The target was a Nudix hydrolase domain-containing protein.

Target sequence: MQERVRAVLLTPNDTLLLIKRIRPGIDPYWVIVGGKIETTDASPEDALRREVREEIAGEAEILHLLHTIETDDERQMFYLARIEKWNFADRTGPEFSQEGRGEYLLEEIPLTGTALDAVNLLPKEFATVLREAVERGEVLTVR

Starting minibinder sequence: QLMSPEPLNFLMRQYYEEMRKRGSPRRLKHPPGTREGMIEMAEYLLEVLDDDEDDLRAYVREKLKEAKAAQ

In silico complex, binder last:
């Protein structure tokens, strides 16, 4: 069982930060910043902050756990978090992220059901959870 | 029904690339364009993909769900 953390990042612009993936031969899909909890991480929250630093050079202010998805081989924990600043050009994730992996783009999308309907956010189970939470006003930018 | 050709071709390339990396060539038990072949390829990929292939893992998991939901 591998454990992974995902940072559902709310910006000061009332937007959600997602990574758009463009791979040859398939339609684009979007994923949530995050990755594997390493043995050197002191907690899931520390892993989340590390992943946000590595992928978008930002600092996550963790609010709370939104949802957990568990499959046969993986447990993913989705945290709601605020972020004030980021810089995708300064990302320090895997050094060879572009080798045969296509393109990574960081996109801000409005925090609305309409905007969420326009992107293929994976995993689909979480896309549904997030859309419903946004629709109910349960995911609001807190300043 | 068989999977559309674009996702099938992509999954086949990923499947054989991972097999080549490990030096363990195996023939699929099921034809790759069948439901069972798609399941076989997807399950292998979920087992063997490197940790830094998070987004590819998410894509493959969705294709596995689609294949399992098909008749």
């Amino acid at each position: 069982m591998q454990e992974r953390v995902r940072a559902v990042l709310l910006t000061p612009n009332d937007t959600l930060l997602l990574i758009k993936r463009i791979r040859p031969g398939i339609d684009p899909y979007w994923v949530i910043v995050g990755g594997k909890i390493e043995t050197t991480d002191a907690s899931p929250e520390d892993a989340l902050r590390r992943e946000v630093r590595e992928e978008i050079a930002g600092e996550a202010e963790i609010l709370h756990l939104l949802h957990t998805i568990e499959t046969d081989d993986e447990r993913q924990m989705f945290y709601l978090a605020r972020i004030e600043k980021w810089n995708f050009a300064d990302r320090t994730g895997p050094e060879f992220s572009q080798e045969g992996r296509g393109e990574y783009l960081l996109e801000e999308i409005p925090l609305t059901g309409t905007a969420l309907d326009a992107v293929n956010l994976l995993p689909k189970e979480f896309a549904t959870v997030l859309r419903e939470a946004v629709e109910r006003g349960e995911v609001l930018t807190v300043r | 029904q068989l999977m559309s050709p674009e996702p099938l071709n992509f999954l086949m390339r990923q499947y054989y690339e991972e097999m080549r990396k490990r030096g363990s060539p195996r023939r699929l038990k099921h034809p790759p364009g069948t439901r069972e072949g798609m399941i076989e390829m997807a399950e292998y990929l979920l087992e063997v993909l490197d940790d830094d292939e998070d987004d590819l893992r998410a894509y493959v998991r969705e294709k596995l769900k689609e294949a399992k939901a098909a008749q």

All structures and outcomes described here were predicted computationally, and none was tested by experiment.

With E18→A, D52→S, V60→A and K63→Q made in the binder, predicted recognition of the target stayed about the same, so the starting sequence remained the working design. Only loop residue D52 had made steady contacts, lying against target P94 and forming a salt bridge with target R101. Serine merely grazed target Y104, and binder D51 lost its bridge to target K36, suggesting that neither charge pair was essential.

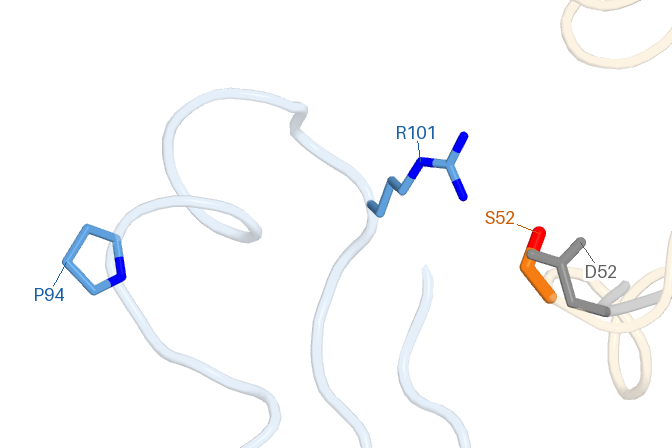
D52→S near target P94 and R101, with the old side chain gray, the new one orange and target residues blue. Here and below, any dashes link polar atoms that lie close in one sampled model; some don't hold up in repeat predictions, and the text doesn't count them.

The candidate with R13→E, A58→S, Y59→K and E62→N showed a large loss in predicted binding relative to the working design. In binder helix 3, Y59 had rested against target I26, Y29 and L122, while E62 had hydrogen-bonded to the backbone of target K124. Lysine probably suited that nonpolar patch poorly, and asparagine has less reach than glutamate, but the candidate could not be placed reliably enough to tell.

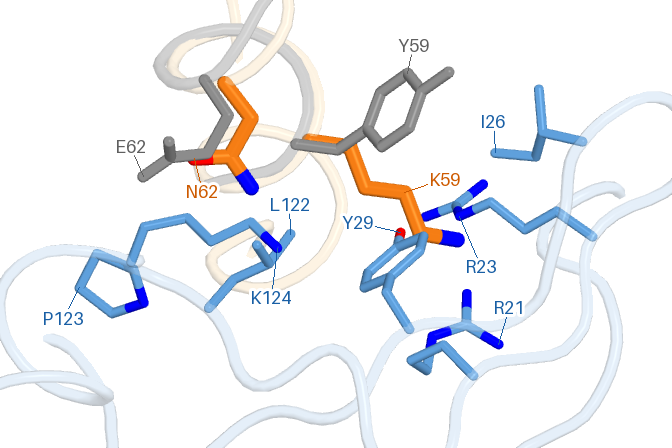
E62→N and Y59→K laid onto the earlier pose, with target I26, Y29, L122 and K124.

The modelled interaction suffered greatly with L46→K, A58→Y, Y59→F and E62→Y, and no dependable binding arrangement emerged. Phenylalanine kept the ring of binder Y59 but removed its hydroxyl. The two new tyrosines may have crowded target L122, which binder A58 had only brushed and binder E62 had lain against.

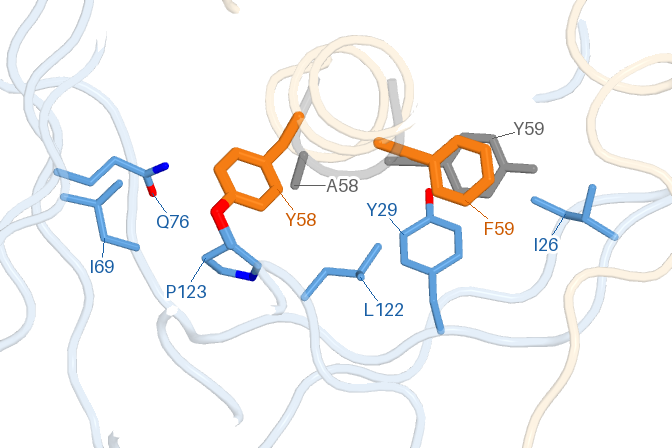
A58→Y and Y59→F among target I26, Y29, L122 and P123.

In the candidate carrying F10→Y, L46→E and D54→P, predicted recognition was far poorer than in the working design. Binder D54, early in helix 3, had formed salt bridges with target R4 and R6. Proline removed that charge and restricted the backbone, a plausible cause, although the new complex was too uncertain to interpret.

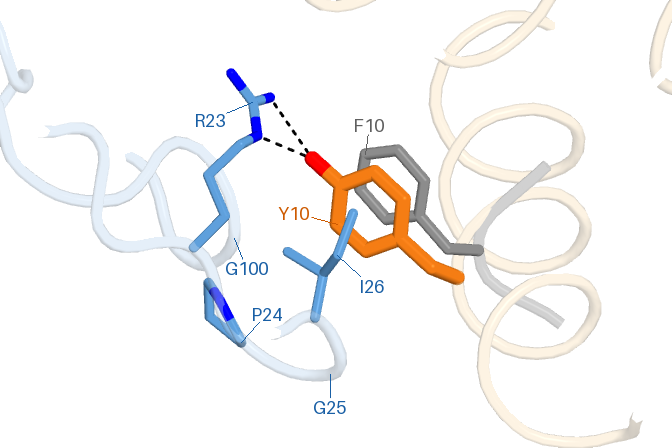
F10→Y beside target R23, P24, G25 and I26.

All told, the candidate with D52→Q, L56→E and A58→V was predicted to bind more strongly, and it became the working design. In binder helix 3, V58 settled against target V31 and L122, apparently filling nonpolar space that alanine had left open. Binder E56 kept leucine's contact with target R23 and added salt bridges to it and target R101, while binder Q52 gave up the old R101 bridge. Binder R57 also paired with target E74. No single substitution could be credited.

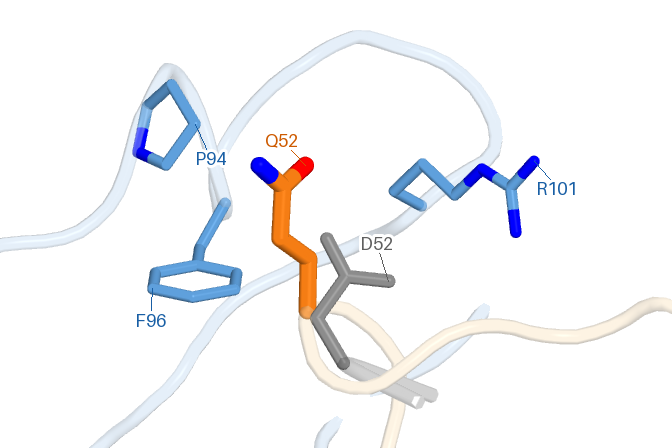
D52→Q near target P94, F96 and R101.

When E6→A, F10→Y and R61→E were made, predicted recognition deteriorated. Binder R61 in helix 3 had hydrogen-bonded to target T71 and paired with target D73 and E74. Glutamate instead put a negative charge beside E74, probably turning attraction into repulsion. In binder helix 1, A6 lost contact with target I26, and the ring at position 10 kept I26 but exchanged target R23 for P24.

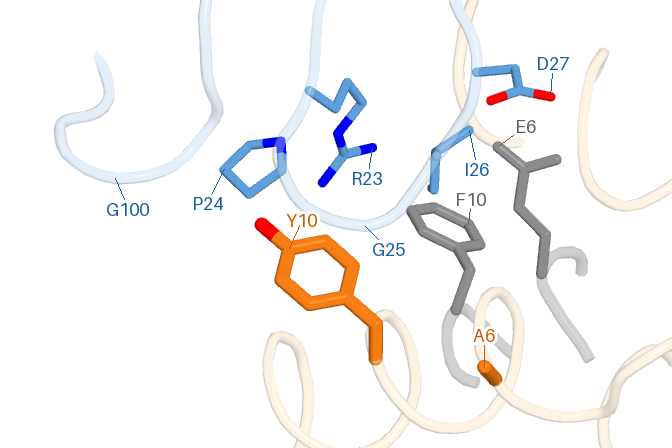
F10→Y and E6→A along the target stretch from R23 to D27.

The computed interaction benefited from M3→L, P7→I and E56→L, and all three were carried forward. The restored binder L56 still lay against target R23, without glutamate's salt bridges, while binder E53 regained its own bridge to R23. Binder I7 lightly touched target I26, and binder L3 made no lasting contact. An acid at position 56 thus seemed dispensable, perhaps because a neighbour could satisfy the same arginine.

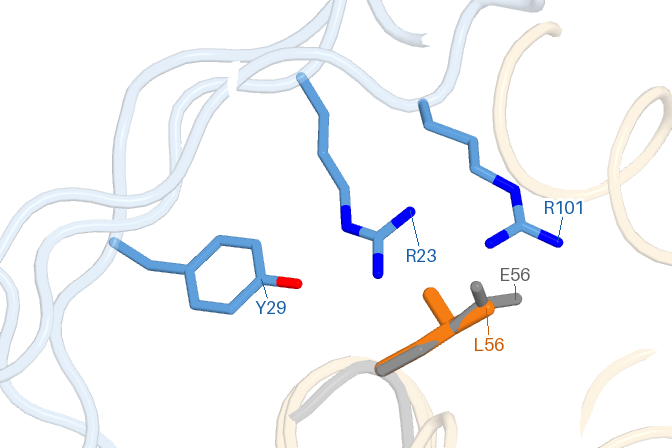
E56→L with target R23, Y29 and R101.

For F10→Y, D55→S, Y59→Q and E62→K, the result was a large loss in predicted binding, with no trustworthy placement on the target. Binder D55 in helix 3 had bridged target R21 and R23 and hydrogen-bonded to target Y29, a network that neutral serine could hardly reproduce. The binder also lost its aromatic ring at position 59, and its new K62 may have been repelled by target K124.

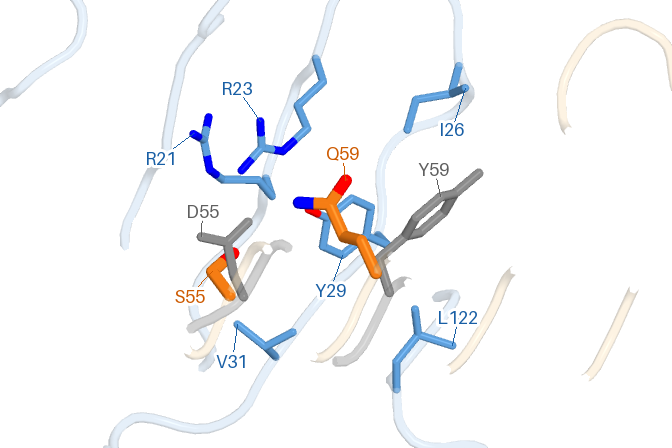
D55→S and Y59→Q laid onto the earlier pose, with target R21, R23, I26 and Y29.

With D55→E, L56→D, R57→Y and Y59→L, modelled recognition fell far below that of the working design. The longer acid at binder position 55 left target R21 and R23 for target R91, and came close to the target's own E55. Binder D56 took over the abandoned arginines, but binder L59 retained only Y29 of the tyrosine's target partners. Binder Y57 replaced a salt bridge to target E74 with a hydrogen bond. The new contacts apparently did not repay those lost.

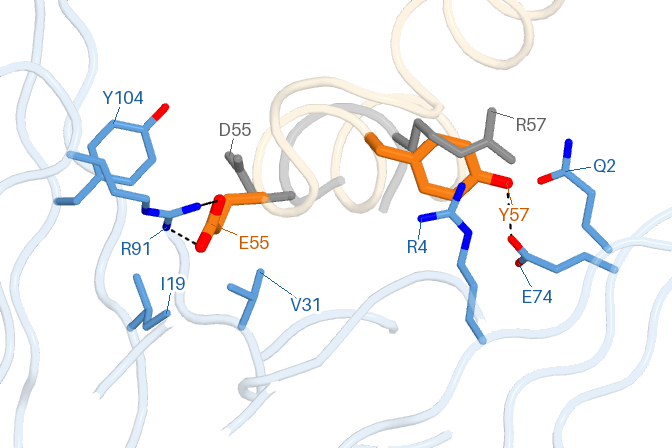
D55→E and R57→Y with target R4, V31, E74, R91 and Y104.

Overall, the candidate with D51→K, Y59→Q and R61→Q was expected to bind much more weakly. Binder loop residue D51 had paired with target R4 and K36, so lysine would have faced two positive partners. The glutamines removed the ring that met target I26, Y29 and L122 and the charge that met target D73 and E74. Any of these could have mattered, and the candidate's position on the target was unresolved.

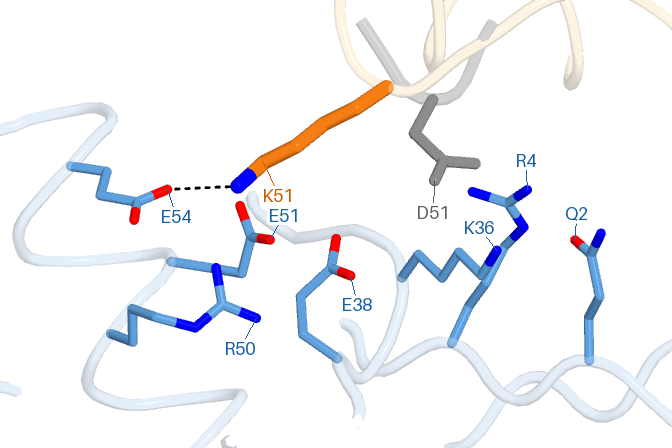
D51→K near target R4, K36 and E38.

Once I7→N, F10→Y and L56→F were made, predicted recognition continued essentially unaltered, and the working design was kept. Binder Y10 stayed against target R23 and I26 and added a hydrogen bond to R23, while binder F56 leaned on that arginine as leucine had. Binder N7 still only skimmed target I26. This tolerance suggested that F10→Y had not been the main problem in earlier candidates.

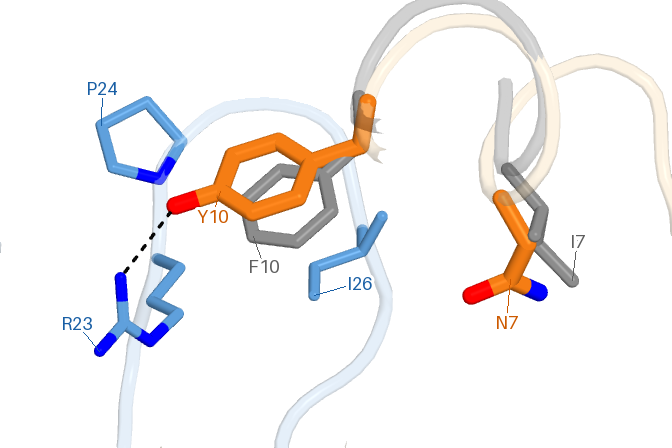
F10→Y and I7→N beside target R23, P24 and I26.

Binding computed for E53→I, D55→E and R61→Q showed a large loss against the working design. The binder gave up the charges that had linked its E53 to target R23 and its R61 to target D73 and E74. Position 55 stayed acidic, but its extra length may have spoiled the fit beside target R21, R23 and Y29. There was no credible model of the complex to confirm this.

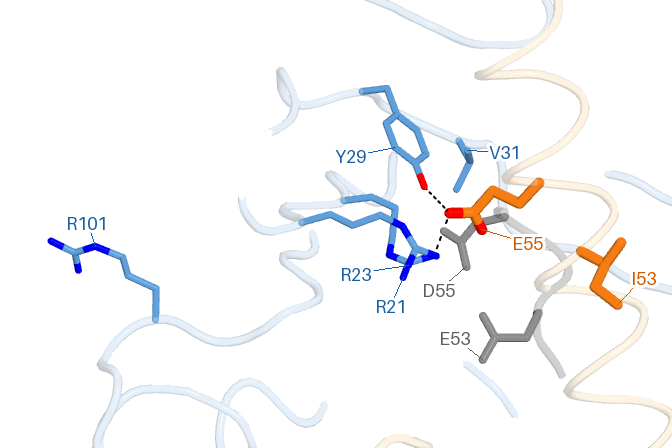
D55→E and E53→I with target R21, R23, Y29 and R101.

The predicted interaction benefited from E6→G, I7→A, D50→P and K65→N, which together gave the new working design. Binder positions 6 and 7 in helix 1 remained in glancing contact with target I26, binder P50 had no steady partner, and binder N65 lost a faint touch on target E125. The contacts did not explain the gain. Proline may have stiffened the loop before helix 3, but it was never tried alone.

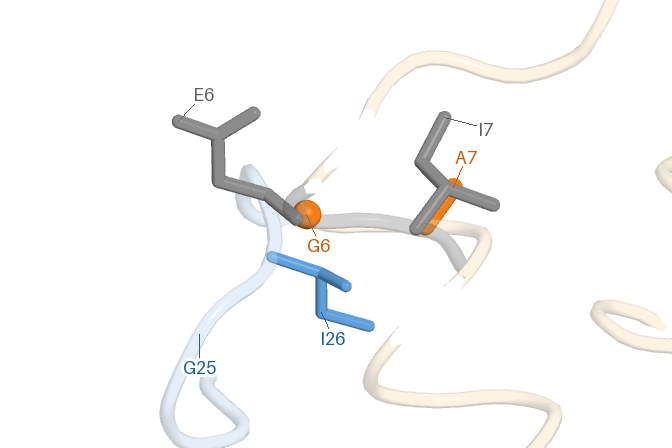
E6→G and I7→A next to target G25 and I26.

In the candidate with E53→Q, D54→Y and D55→W, predicted recognition was far poorer, and no convincing bound arrangement was found. These consecutive binder acids had engaged target R4, R6, R21, R23 and R101. Removing their charges while adding two bulky rings probably spoiled both the electrostatic match and the fit.

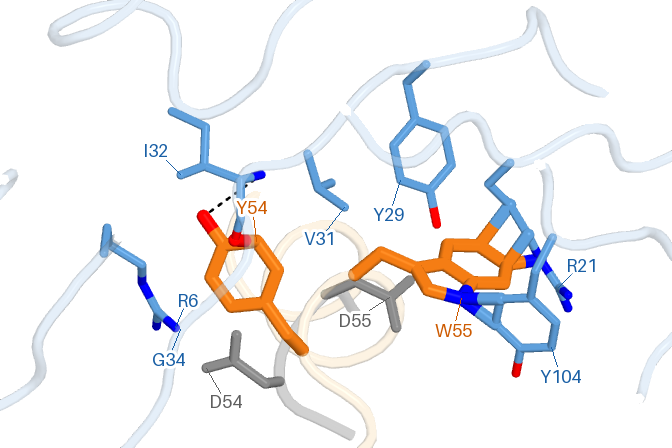
D55→W and D54→Y among target R6, R21, Y29, V31 and Y104.

Taken together, G6→P, Q14→E, E18→A and R26→V left predicted binding about the same and were not adopted. Binder E14 in helix 1 gained a salt bridge to target R101 where glutamine had no steady partner, but binder D51 lost its bridge to target R4, so the two changes may have cancelled. The other substituted positions had little or no contact before or after.

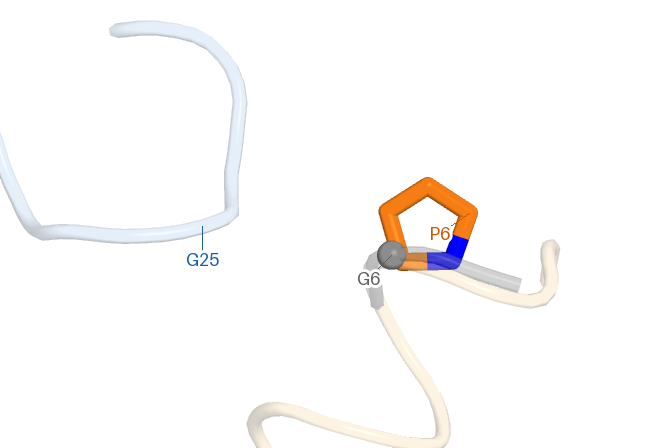
G6→P beside target G25.

With L2→V, G33→D and E53→Q made, modelled recognition deteriorated. Binder loop residue E53 had bridged target R23 and R101, whereas the similarly sized but neutral glutamine scarcely reached R23. The lost charge was the likeliest cause, since binder positions 2 and 33 made no steady target contact, although they could have affected the binder's own loops.

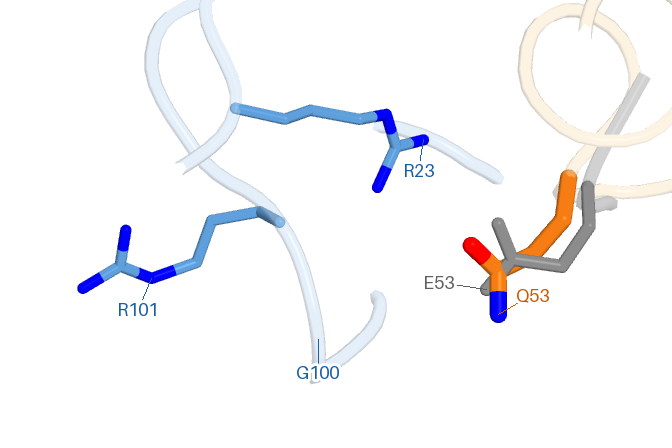
E53→Q near target R23, G100 and R101.

For D55→E, V58→Q and Y59→F, the outcome was a large loss in predicted binding. Binder E55 again lacked aspartate's salt bridges to target R21 and R23 and approached the like-charged target E55. Binder Q58 lay against target R6 and V31 but lost target L122. Binder F59 kept the tyrosine's partners, which pointed to positions 55 and 58 as the more probable causes.

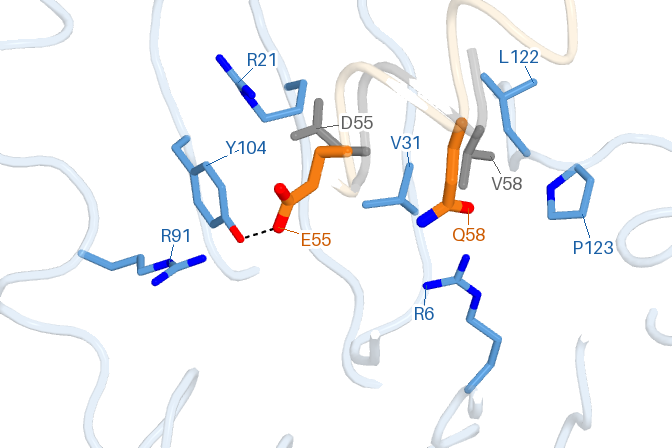
D55→E and V58→Q with target R6, R21, V31, Y104 and L122.

The modelled interaction suffered with R13→V, D51→E, D55→K and L56→D. Binder K55 paired with target E55 but sat near the positive target R6. Binder D56 took over the bridges to target R21 and R23 and the hydrogen bond to target Y29, perhaps cushioning the charge reversal, though the same takeover had not rescued an earlier candidate. Binder V13 lost a hydrogen bond to the backbone of target P24, and binder E51 lost the bridge to target K36.

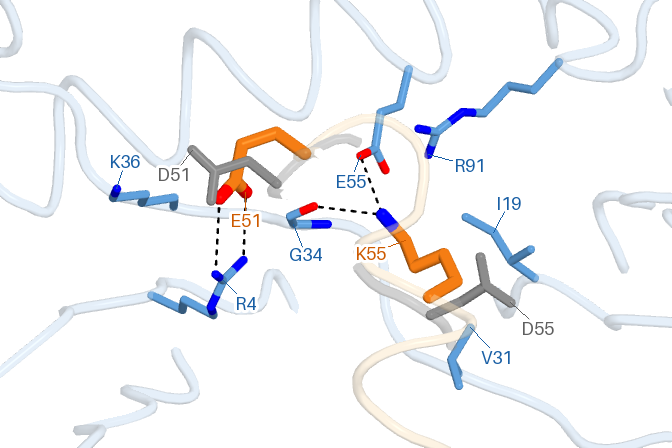
D55→K and D51→E with target R4, V31, G34, K36 and E55.

The best design overall carried M3→L, E6→G, P7→A, D50→P, D52→Q, A58→V and K65→N relative to the start. It was predicted to bind far better than the starting minibinder, with a confidently modelled interface.

Final sequence: QLLSPGALNFLMRQYYEEMRKRGSPRRLKHPPGTREGMIEMAEYLLEVLPDQEDDLRVYVREKLNEAKAAQ

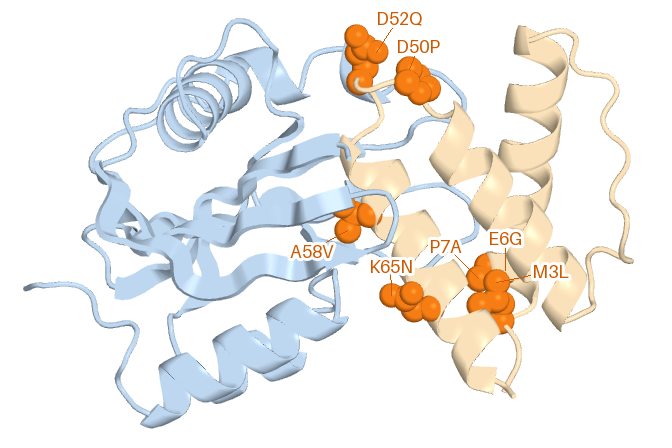
The final complex, with the target pale blue, the binder pale orange and side chains that differ from the start as orange spheres.

The predictions favored a binder that met this target's basic surface with a cluster of acids: D51 for target R4 and K36, E53 for target R23 and R101, D54 for target R4 and R6, and D55 for target R21, R23 and Y29. Length seemed to matter as well as charge at position 55, since every candidate with glutamate there fared much worse. Opposite the target's acidic patch, they favored binder R57 and R61, both pairing with target E74 and the latter also with target D73.

They also favored nonpolar contact alongside those charges: a compact binder V58 against target V31 and L122, binder Y59 against target I26, Y29 and L122, an aromatic ring at binder position 10, and leucine or phenylalanine at binder position 56 beside target R23. Binder R13 and E62 supplied hydrogen bonds to the target backbone. Because substitutions came in groups, these preferences remained inferences. Within that limit, the predictions argued against neutralizing or reversing the acidic cluster or R61, putting a larger or polar side chain at position 58, and replacing Y59 or E62.